User: The target is a DUF4166 domain-containing protein from Actinomycetes.

Target sequence: MESIRSLIAAAERDSRLPEGADERFTGYGIMGQPFSSGYLLALRRFPTTSVGPGYTAVWMRRPSGSWIMYTDVPAEVSCPRYFGSALESTSVHRIDVAWADDHRFTVDIADDVGLHWEVTLAATPVTRAMSALASALPAKLWGSPAFLRVMGAVAGPALQAGRIGLVGRVPNGQGFRANPKRMWFISGSTATLQGENLGSLRALPVQTRLGDFWIPQRGIFMMGSSRFDAFDPAAHHPLPGPPD

Starting nanobody, numbered sequentially: QVQLVESGGGLVQAGGSLRLSCAASGRISNFNTMGWYRQAPGKQRELVAAIATDGRTEYGDFVKGRFTISRGNAKNTVYLQMNSLSVEDTAVYYCAAISPGRWVKNLSREEYYKYWGQGTQVTVSS

This is the structural model for those sequences.
Amino acid sequence: MESIRSLIAAAERDSRLPEGADERFTGYGIMGQPFSSGYLLALRRFPTTSVGPGYTAVWMRRPSGSWIMYTDVPAEVSCPRYFGSALESTSVHRIDVAWADDHRFTVDIADDVGLHWEVTLAATPVTRAMSALASALPAKLWGSPAFLRVMGAVAGPALQAGRIGLVGRVPNGQGFRANPKRMWFISGSTATLQGENLGSLRALPVQTRLGDFWIPQRGIFMMGSSRFDAFDPAAHHPLPGPPD
Amino acid sequence: QVQLVESGGGLVQAGGSLRLSCAASGRISNFNTMGWYRQAPGKQRELVAAIATDGRTEYGDFVKGRFTISRGNAKNTVYLQMNSLSVEDTAVYYCAAISPGRWVKNLSREEYYKYWGQGTQVTVSS
């Protein structure tokens, strides 16, 4: 079995976009990790995108329900492009992802954010089976909305992660389709925000979402690709870009 | 260090007008959002007006169309045109800005403003 660090290194060196004229992303990250404090953190790393340079983003949901996204590239070519109307704020920062060993890494955002986030990953029989299945299925199926709805309906219970949405609309109105290939559970994590501990790993009392993108109630690290419908300024409402 | 520098305050008769100016001194990236807060003696500081680079503006409820915020041609410059002034507008007016590169949905949340000027006194006489 290839190590997670080996897979990450290959993705950083050699990731390819799926074919198409739509907006496409290849990468990895944490789909969401809720904490007992009521905070939720997510990580997105896309070495390759069709809309701009590769980037890293951290999504944060405060206990109040407010969403914040931190990116290391402009908002209009990263996650806020799709989710911006649901955000309370977004800003550009250096985001440092560092691997300590084959299954453990940290995410740091310095200064006025003050995030230190440690993550340990594990493979289980469930994640191995789901990864094998996802990798074995023909690429054509991942373009089918009906198939994606069924897969989401099965994957949620199988991963004990609440609802999972692999297809739908995001807040700016664009449709999305996910194509996961490999996944792991988060077996352990700690996070501090400006020195304050975010607590233990715990599902939120009520599962949250951004548009039709349901945030898992259990920490899942995923590698794969995603696509969004081509942007249509008459129908889709991204937030304005940050200042020069 | 970066400083926001206000000008244009002073004494004016009720019904009169003033134009406040604010510019950033020092080297800093463009602020996404700049605005004005005011504080009268014994009262809490309150939003007067804010403007973002995407064209959004926000005004305090008490403004009632009398004030207009605008951006200057120079980087990090804003103006506040204050018309139909009354005694109740007497306060120290502070220029404020949200950190460069940060976009926020709600321009009126004071907690987002990390840069503040020293303030300029506006006094409205009856």
């Amino acid at each position: 079995m290839e190590s997670i660090r080996s897979l990450i290194a290959a993705a950083e060196r050699d990731s390819r976009l799926p074919e198409g004229a739509d907006e496409r992303f290849t990468g990895y990250g944490i789909m969401g990790q809720p904490f007992s404090s009521g905070y939720l953190l997510a990580l997105r790393r896309f070495p390759t995108t069709s809309v701009g340079p590769g980037y890293t983003a951290v999504w944060m949901r405060r206990p109040s329900g407010s969403w914040i996204m931190y990116t290391d590239v402009p908002a209009e070519v990263s996650c806020p492009r799709y989710f911006g109307s649901a955000l309370e704020s977004t800003s550009v920062h250096r985001i440092d992802v560092a691997w300590a060993d084959d299954h453990r890494f940290t995410v740091d955002i310095a200064d006025d954010v003050g995030l230190h986030w440690e993550v340990t990953l594990a493979a289980t029989p469930v994640t191995r089976a789901m990864s094998a299945l996802a990798s074995a299925l023909p690429a054509k199926l991942w373009g089918s909305p009906a198939f994606l709805r069924v897969m989401g309906a099965v994957a949620g219970p199988a991963l004990q992660a609440g609802r999972i949405g692999l297809v739908g609309r995001v807040p700016n109105g664009q449709g999305f389709r996910a194509n996961p290939k490999r996944m792991w559970f988060i077996s352990g994590s700690t996070a501090t925000l400006q020195g304050e501990n975010l607590g233990s790993l715990r599902a939120l009392p009520v599962q949250t979402r951004l548009g039709d993108f349901w945030i898992p109630q259990r920490g899942i690290f995923m590698m794969g690709s995603s696509r969004f419908d081509a942007f249509d300024p008459a129908a889709h409402h991204p937030l304005p870009g940050p200042p020069d | 260090q970066v400083q926001l520098v206000e000008s244009g305050g002073g004494l004016v008769q009720a019904g009169g007008s003033l134009r406040l100016s604010c510019a950033a001194s020092g080297r800093i990236s463009n602020f996404n959002t700049m605005g004005w807060y005011r504080q009268a003696p014994g009262k809490q500081r309150e939003l007067v007006a804010a403007i973002a680079t995407d064209g959004r503006t926000e005004y305090g409820d008490f403004v009632k169309g009398r004030f207009t915020i605008s951006r200057g041609n120079a980087k990090n410059t804003v103006y506040l045109q204050m018309n139909s002034l009354s005694v109740e507008d007497t306060a120290v007016y502070y220029c404020a800005a949200i950190s460069p590169g940060r976009w926020v949905k709600n321009l009126s949340r004071e907690e987002y403003y990390k840069y503040w000027g020293q303030g300029t006194q506006v006094t409205v006489s009856s």

Expert: All structures and binding effects here are predictions and may be mistaken.

User: What does Lys105→Thr + Asn106→Ser do to the binder?

Expert: In CDR3, Lys105 hydrogen-bonds to the backbone of target Ser85 and Glu88, while Asn106 grazes Glu88. The mutant ranks far worse, with no reliable placement on the target. Threonine may be too short to replace lysine, though either edit could be responsible.

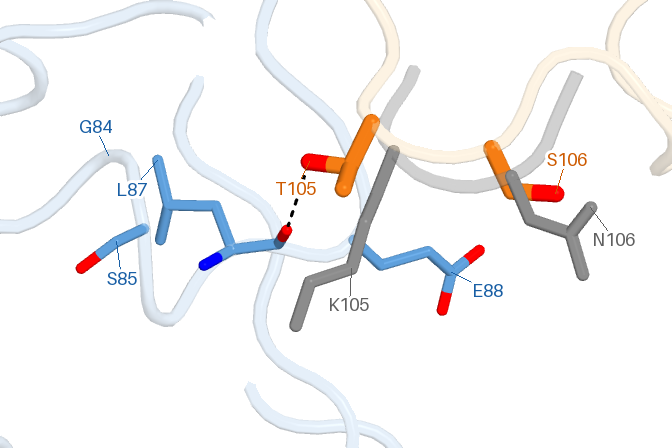
Lys105→Thr + Asn106→Ser near target Ser85 and Glu88, with old side chains gray, new ones orange and target residues blue. Here and below, any dashes link polar atoms that lie close in one sampled model; the text counts only contacts that most of the models share.

User: What about Asn30→Phe + Glu111→Arg?

Expert: Asn30 in CDR1 skims target Pro243 and Asp244; Glu111 in CDR3 skims target Arg62. This ranks worse. Phe30 rests on Pro243, and Arg111 takes over binder Arg109's salt bridge with target Glu88. Repulsion between Arg111 and Arg62 may be the cost.

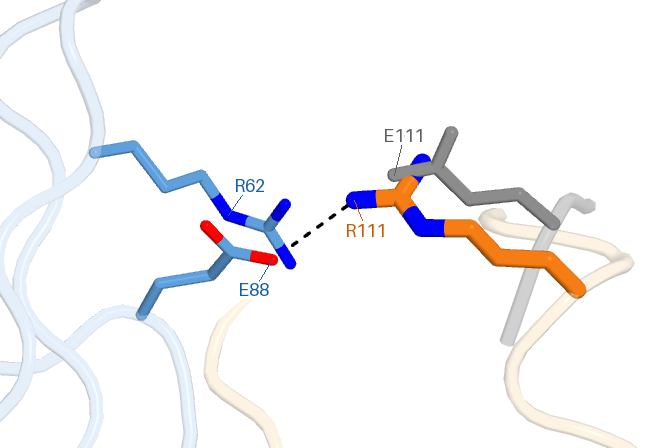
Glu111→Arg beside target Arg62 and Glu88.

User: And Asn30→Trp + Thr53→Arg?

Expert: Both Asn30 and CDR2's Thr53 brush target Pro243. The ranking is about the same. Arg53 leans on that proline and Trp30 only grazes target Asp244, suggesting that bulk here adds little.

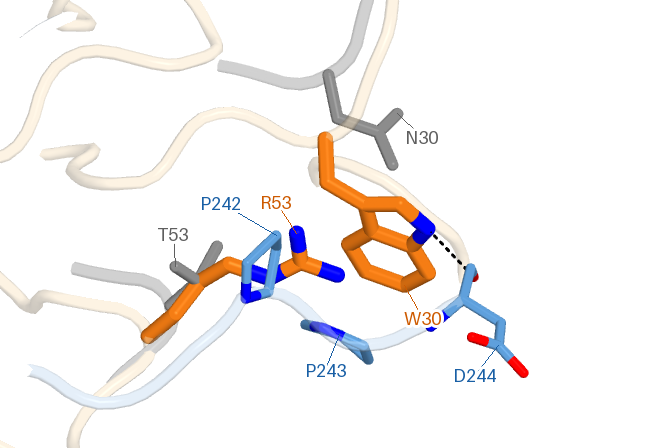
Asn30→Trp + Thr53→Arg near target Pro242, Pro243 and Asp244.

User: How does Gly101→Leu + Lys105→Arg + Arg109→Leu fare?

Expert: Within CDR3, Gly101 lightly touches the target strand from Thr90 to Val92, Lys105 bonds to target Ser85 and Glu88, and Arg109 pairs with Glu88 near target Arg62. The mutant ranks better and becomes the parent sequence.

Leu101 lies against Val92, their backbones hydrogen-bonded. Arg105 bonds to the backbone of target Leu87 and Glu88, and Leu109 covers Glu88. Binder Arg102 and Trp103 gain hydrogen bonds to target Ser91 and Ser89, respectively. Longer strand pairing and less repulsion from Arg62 plausibly help, but the edits share the credit.

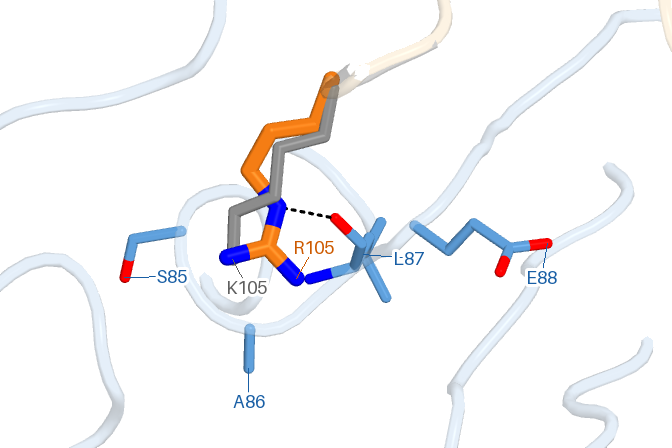
Lys105→Arg beside target Ser85, Leu87 and Glu88.

User: What happens with Ser29→Lys + Arg102→Asn + Trp103→Leu?

Expert: Ser29 in CDR1 has no stable contact. Arg102 bonds to target Ser91 and forms a salt bridge with target Asp112. Trp103 lies across target Ser89, Thr90 and Leu239. The result ranks far worse, and no dependable complex emerges. Losing tryptophan's broad ring is a likely cause, though not isolated.

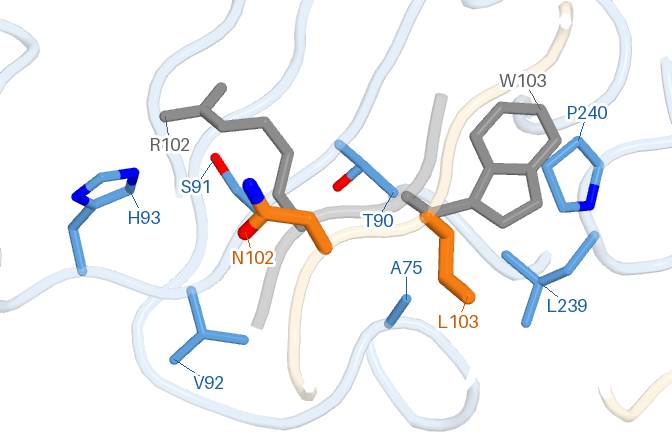
Arg102→Asn + Trp103→Leu near target Thr90, Ser91 and Leu239.

User: And Pro100→Asn + Arg102→Asp + Tyr112→Arg?

Expert: In CDR3, Pro100 brushes target Pro242 and Pro243, Arg102 holds target Ser91 and Asp112, and Tyr112 sits on target Glu88 and Ser89, hydrogen-bonding to the former. This one ranks worse. Asn100 meets Pro243, Asp102 bonds to target Val92's backbone, and Arg112 bonds to Ser91. Binder Leu101 and Trp103 each lose a backbone hydrogen bond, so looser strand pairing may be responsible.

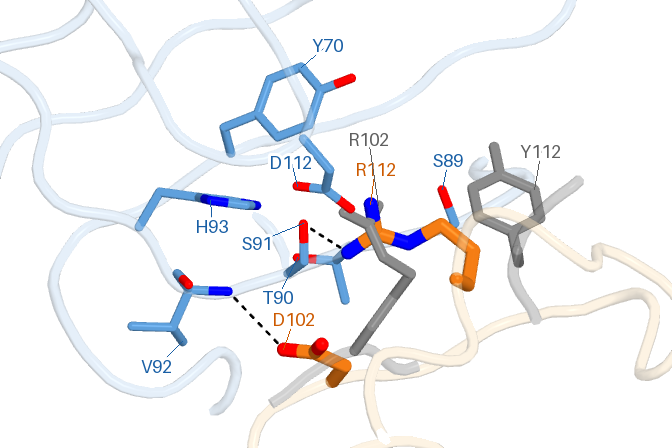
Arg102→Asp + Tyr112→Arg near target Ser89, Ser91 and Asp112.

User: What about Leu101→Met + Trp103→Tyr?

Expert: Leu101 pairs with target Val92; Trp103 spans target Ser89, Thr90 and Leu239. The pair ranks worse. Met101 still touches Val92 but lacks the backbone bond, and Tyr103 keeps Thr90 and Leu239 but loses Ser89. Both may fit the strand less closely.

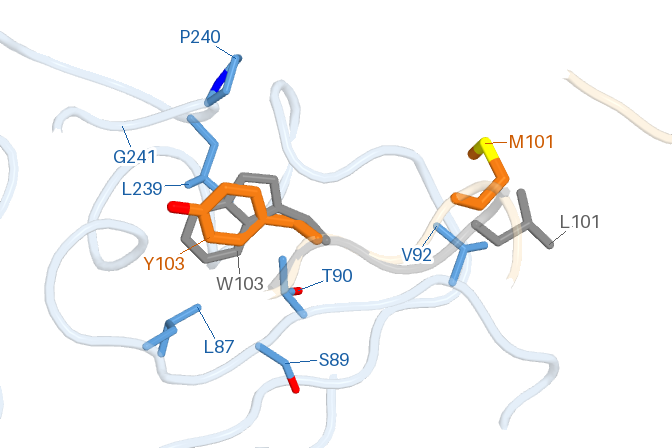
Leu101→Met + Trp103→Tyr near target Ser89, Val92 and Leu239.

User: How does Pro100→Tyr + Glu111→Leu compare?

Expert: Pro100 skims target Pro242 and Pro243. In this parent sequence, Glu111 forms a salt bridge with target Arg62, close to target Glu88. The ranking hardly moves. Tyr100 finds no lasting partner, and Leu111 just reaches Arg62. Lost attraction and relieved repulsion may cancel.

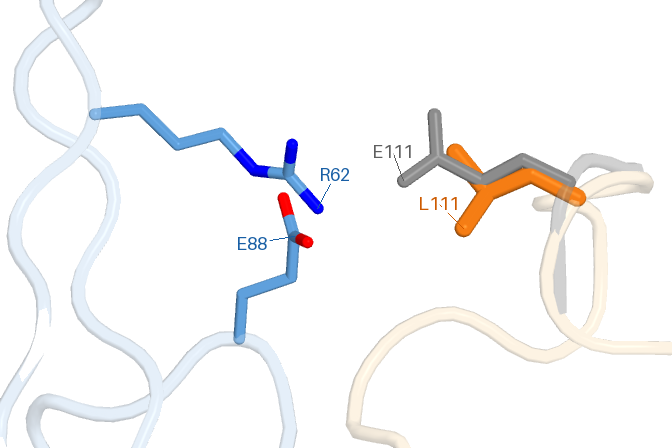
Glu111→Leu beside target Arg62 and Glu88.

User: And Asn32→His + Arg102→Gln + Tyr112→Lys?

Expert: CDR1's Asn32 rests on target Pro243, Arg102 engages target Ser91 and Asp112, and Tyr112 covers target Glu88 and Ser89. Together the edits rank worse. His32 moves to target Gly241 and Pro242, Gln102 keeps only packing against Ser91, and Lys112 scarcely reaches Ser89. Binder Leu109 loses its packing and Glu111 its salt bridge, suggesting that tyrosine supports this patch.

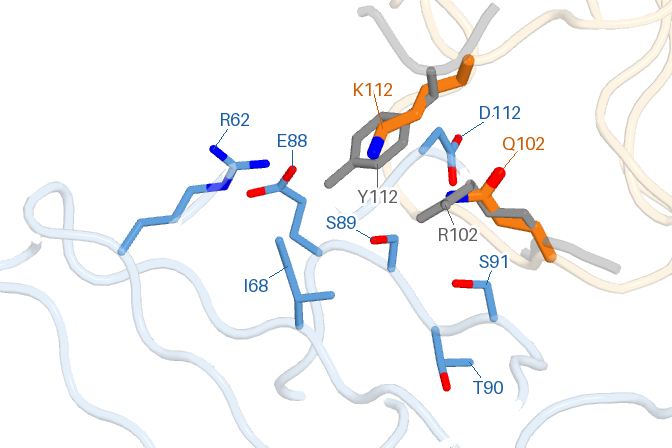
Arg102→Gln + Tyr112→Lys near target Glu88, Ser89 and Ser91.

User: What does Leu101→Val + Tyr112→Leu do?

Expert: Leu101 pairs with target Val92, and Tyr112 hydrogen-bonds to target Glu88. The mutant ranks far worse. Its placement is uncertain, so contacts cannot explain why, but valine's shorter reach or the missing phenol ring could matter.

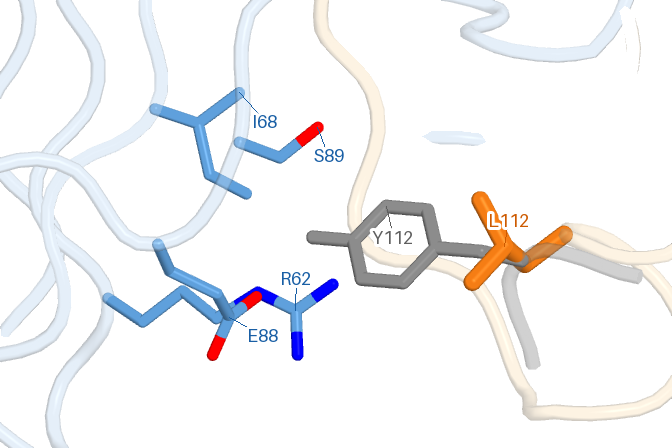
Tyr112→Leu overlaid on the parent sequence's pose, near target Glu88 and Ser89.

User: And Ser29→Gly + Pro100→Thr?

Expert: Ser29 has no regular partner, and Pro100 grazes target Pro242 and Pro243. This ranks roughly level with the parent sequence. Gly29 stays unengaged and Thr100 only brushes Pro243, so both positions seem peripheral.

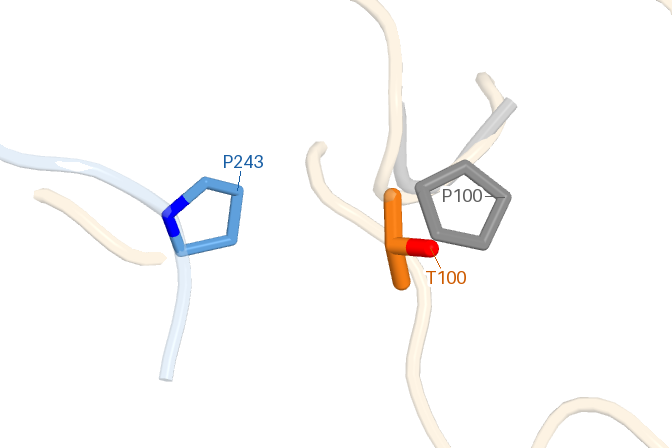
Pro100→Thr beside target Pro243.

User: What about Trp103→Arg + Leu109→Val?

Expert: Trp103 covers target Ser89, Thr90 and Leu239; Leu109 touches target Glu88. The mutant ranks worse, and the binder shifts. Arg103 keeps the backbone bond to Thr90 and gains a salt bridge with target Glu76, but Val109 disengages and binder Arg102 loses its bonds to target Ser91 and Asp112. The new charge pair apparently cannot offset these losses and the missing ring.

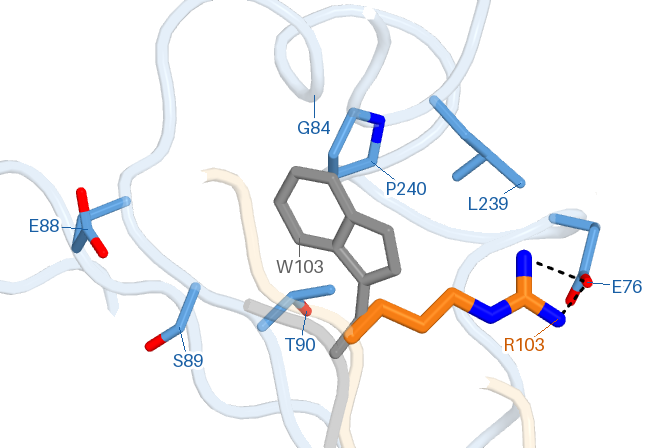
Trp103→Arg near target Glu76, Thr90 and Leu239.

User: How does Asn32→Ser + Arg102→Val fare?

Expert: Asn32 touches target Pro243, while Arg102 bonds to target Ser91 and Asp112. This ranks better and is the new parent sequence. Ser32 makes no steady contact, Val102 nestles against Ser91, and binder Tyr112 gains a hydrogen bond to target Ser89 as Trp103 loses one. Valine's branched side chain favors extended backbones, which may suit the strand better than the earlier polar replacements, though Ser32 could contribute.

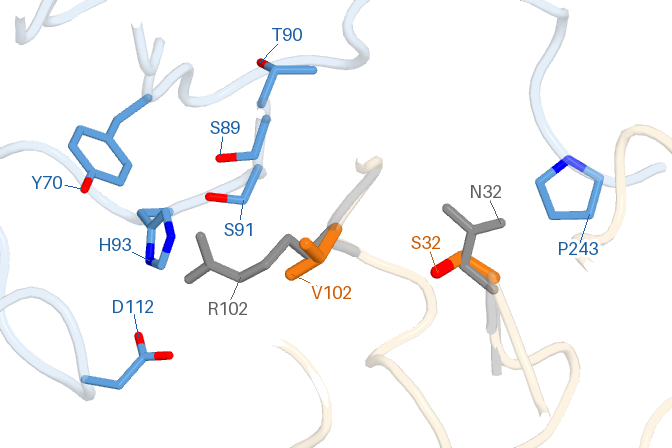
Asn32→Ser + Arg102→Val near target Ser91, Asp112 and Pro243.

User: And Thr33→Val + Ser99→Pro?

Expert: Neither Thr33 in CDR1 nor Ser99 in CDR3 consistently touches the target. The mutant ranks better, becoming the parent sequence. The new residues also lack steady contacts, but binder Trp103 now reaches target Leu87, and binder Lys114 meets target Asp112. The benefit is probably indirect, perhaps from proline stiffening CDR3 or valine supporting it.

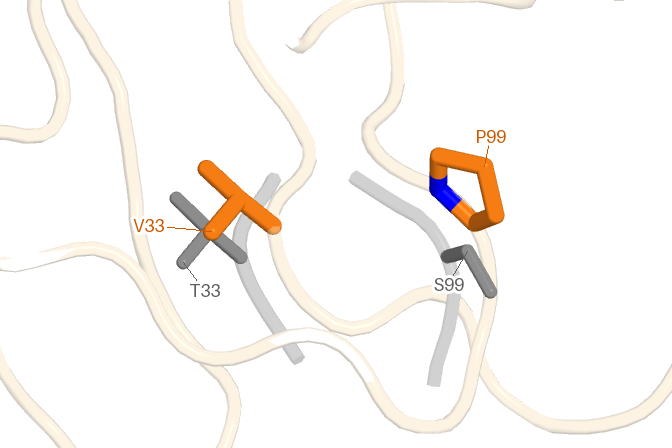
Thr33→Val + Ser99→Pro, with no target residue close enough to draw.

User: Which design is best overall?

Expert: That last mutant, which ranks far better than the start and has a confidently predicted interface. It carries Asn32→Ser + Thr33→Val + Ser99→Pro + Gly101→Leu + Arg102→Val + Lys105→Arg + Arg109→Leu.

Final sequence: QVQLVESGGGLVQAGGSLRLSCAASGRISNFSVMGWYRQAPGKQRELVAAIATDGRTEYGDFVKGRFTISRGNAKNTVYLQMNSLSVEDTAVYYCAAIPPLVWVRNLSLEEYYKYWGQGTQVTVSS

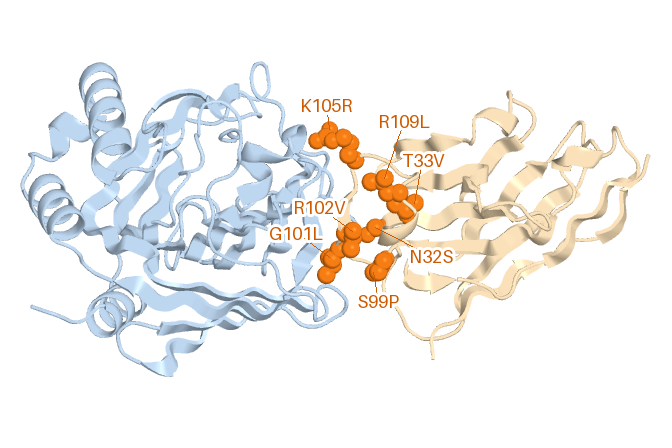
The final complex, with the target pale blue, the binder pale orange and changed side chains as orange spheres.

User: What does this target want from a binder?

Expert: The predictions favor a CDR3 that pairs backbone to backbone with target Glu88, Thr90 and Val92. On the binder, that means hydrophobic Leu101, compact Val102, a broad ring at Trp103, and a long hydrogen-bond donor, Arg105, reaching the target backbone at Gly84, Ser85 and Leu87. Around target Glu88, they favor the binder's nonpolar Leu109 and aromatic, hydrogen-bonding Tyr112. Binder Val33 and Pro99 may add indirect support, while position 100 tolerates variety.

They disfavor mutants that replace binder Trp103 or Tyr112, shorten residue 105, or put positive charge near target Arg62. Because the edits come in groups, each single-position preference remains an inference.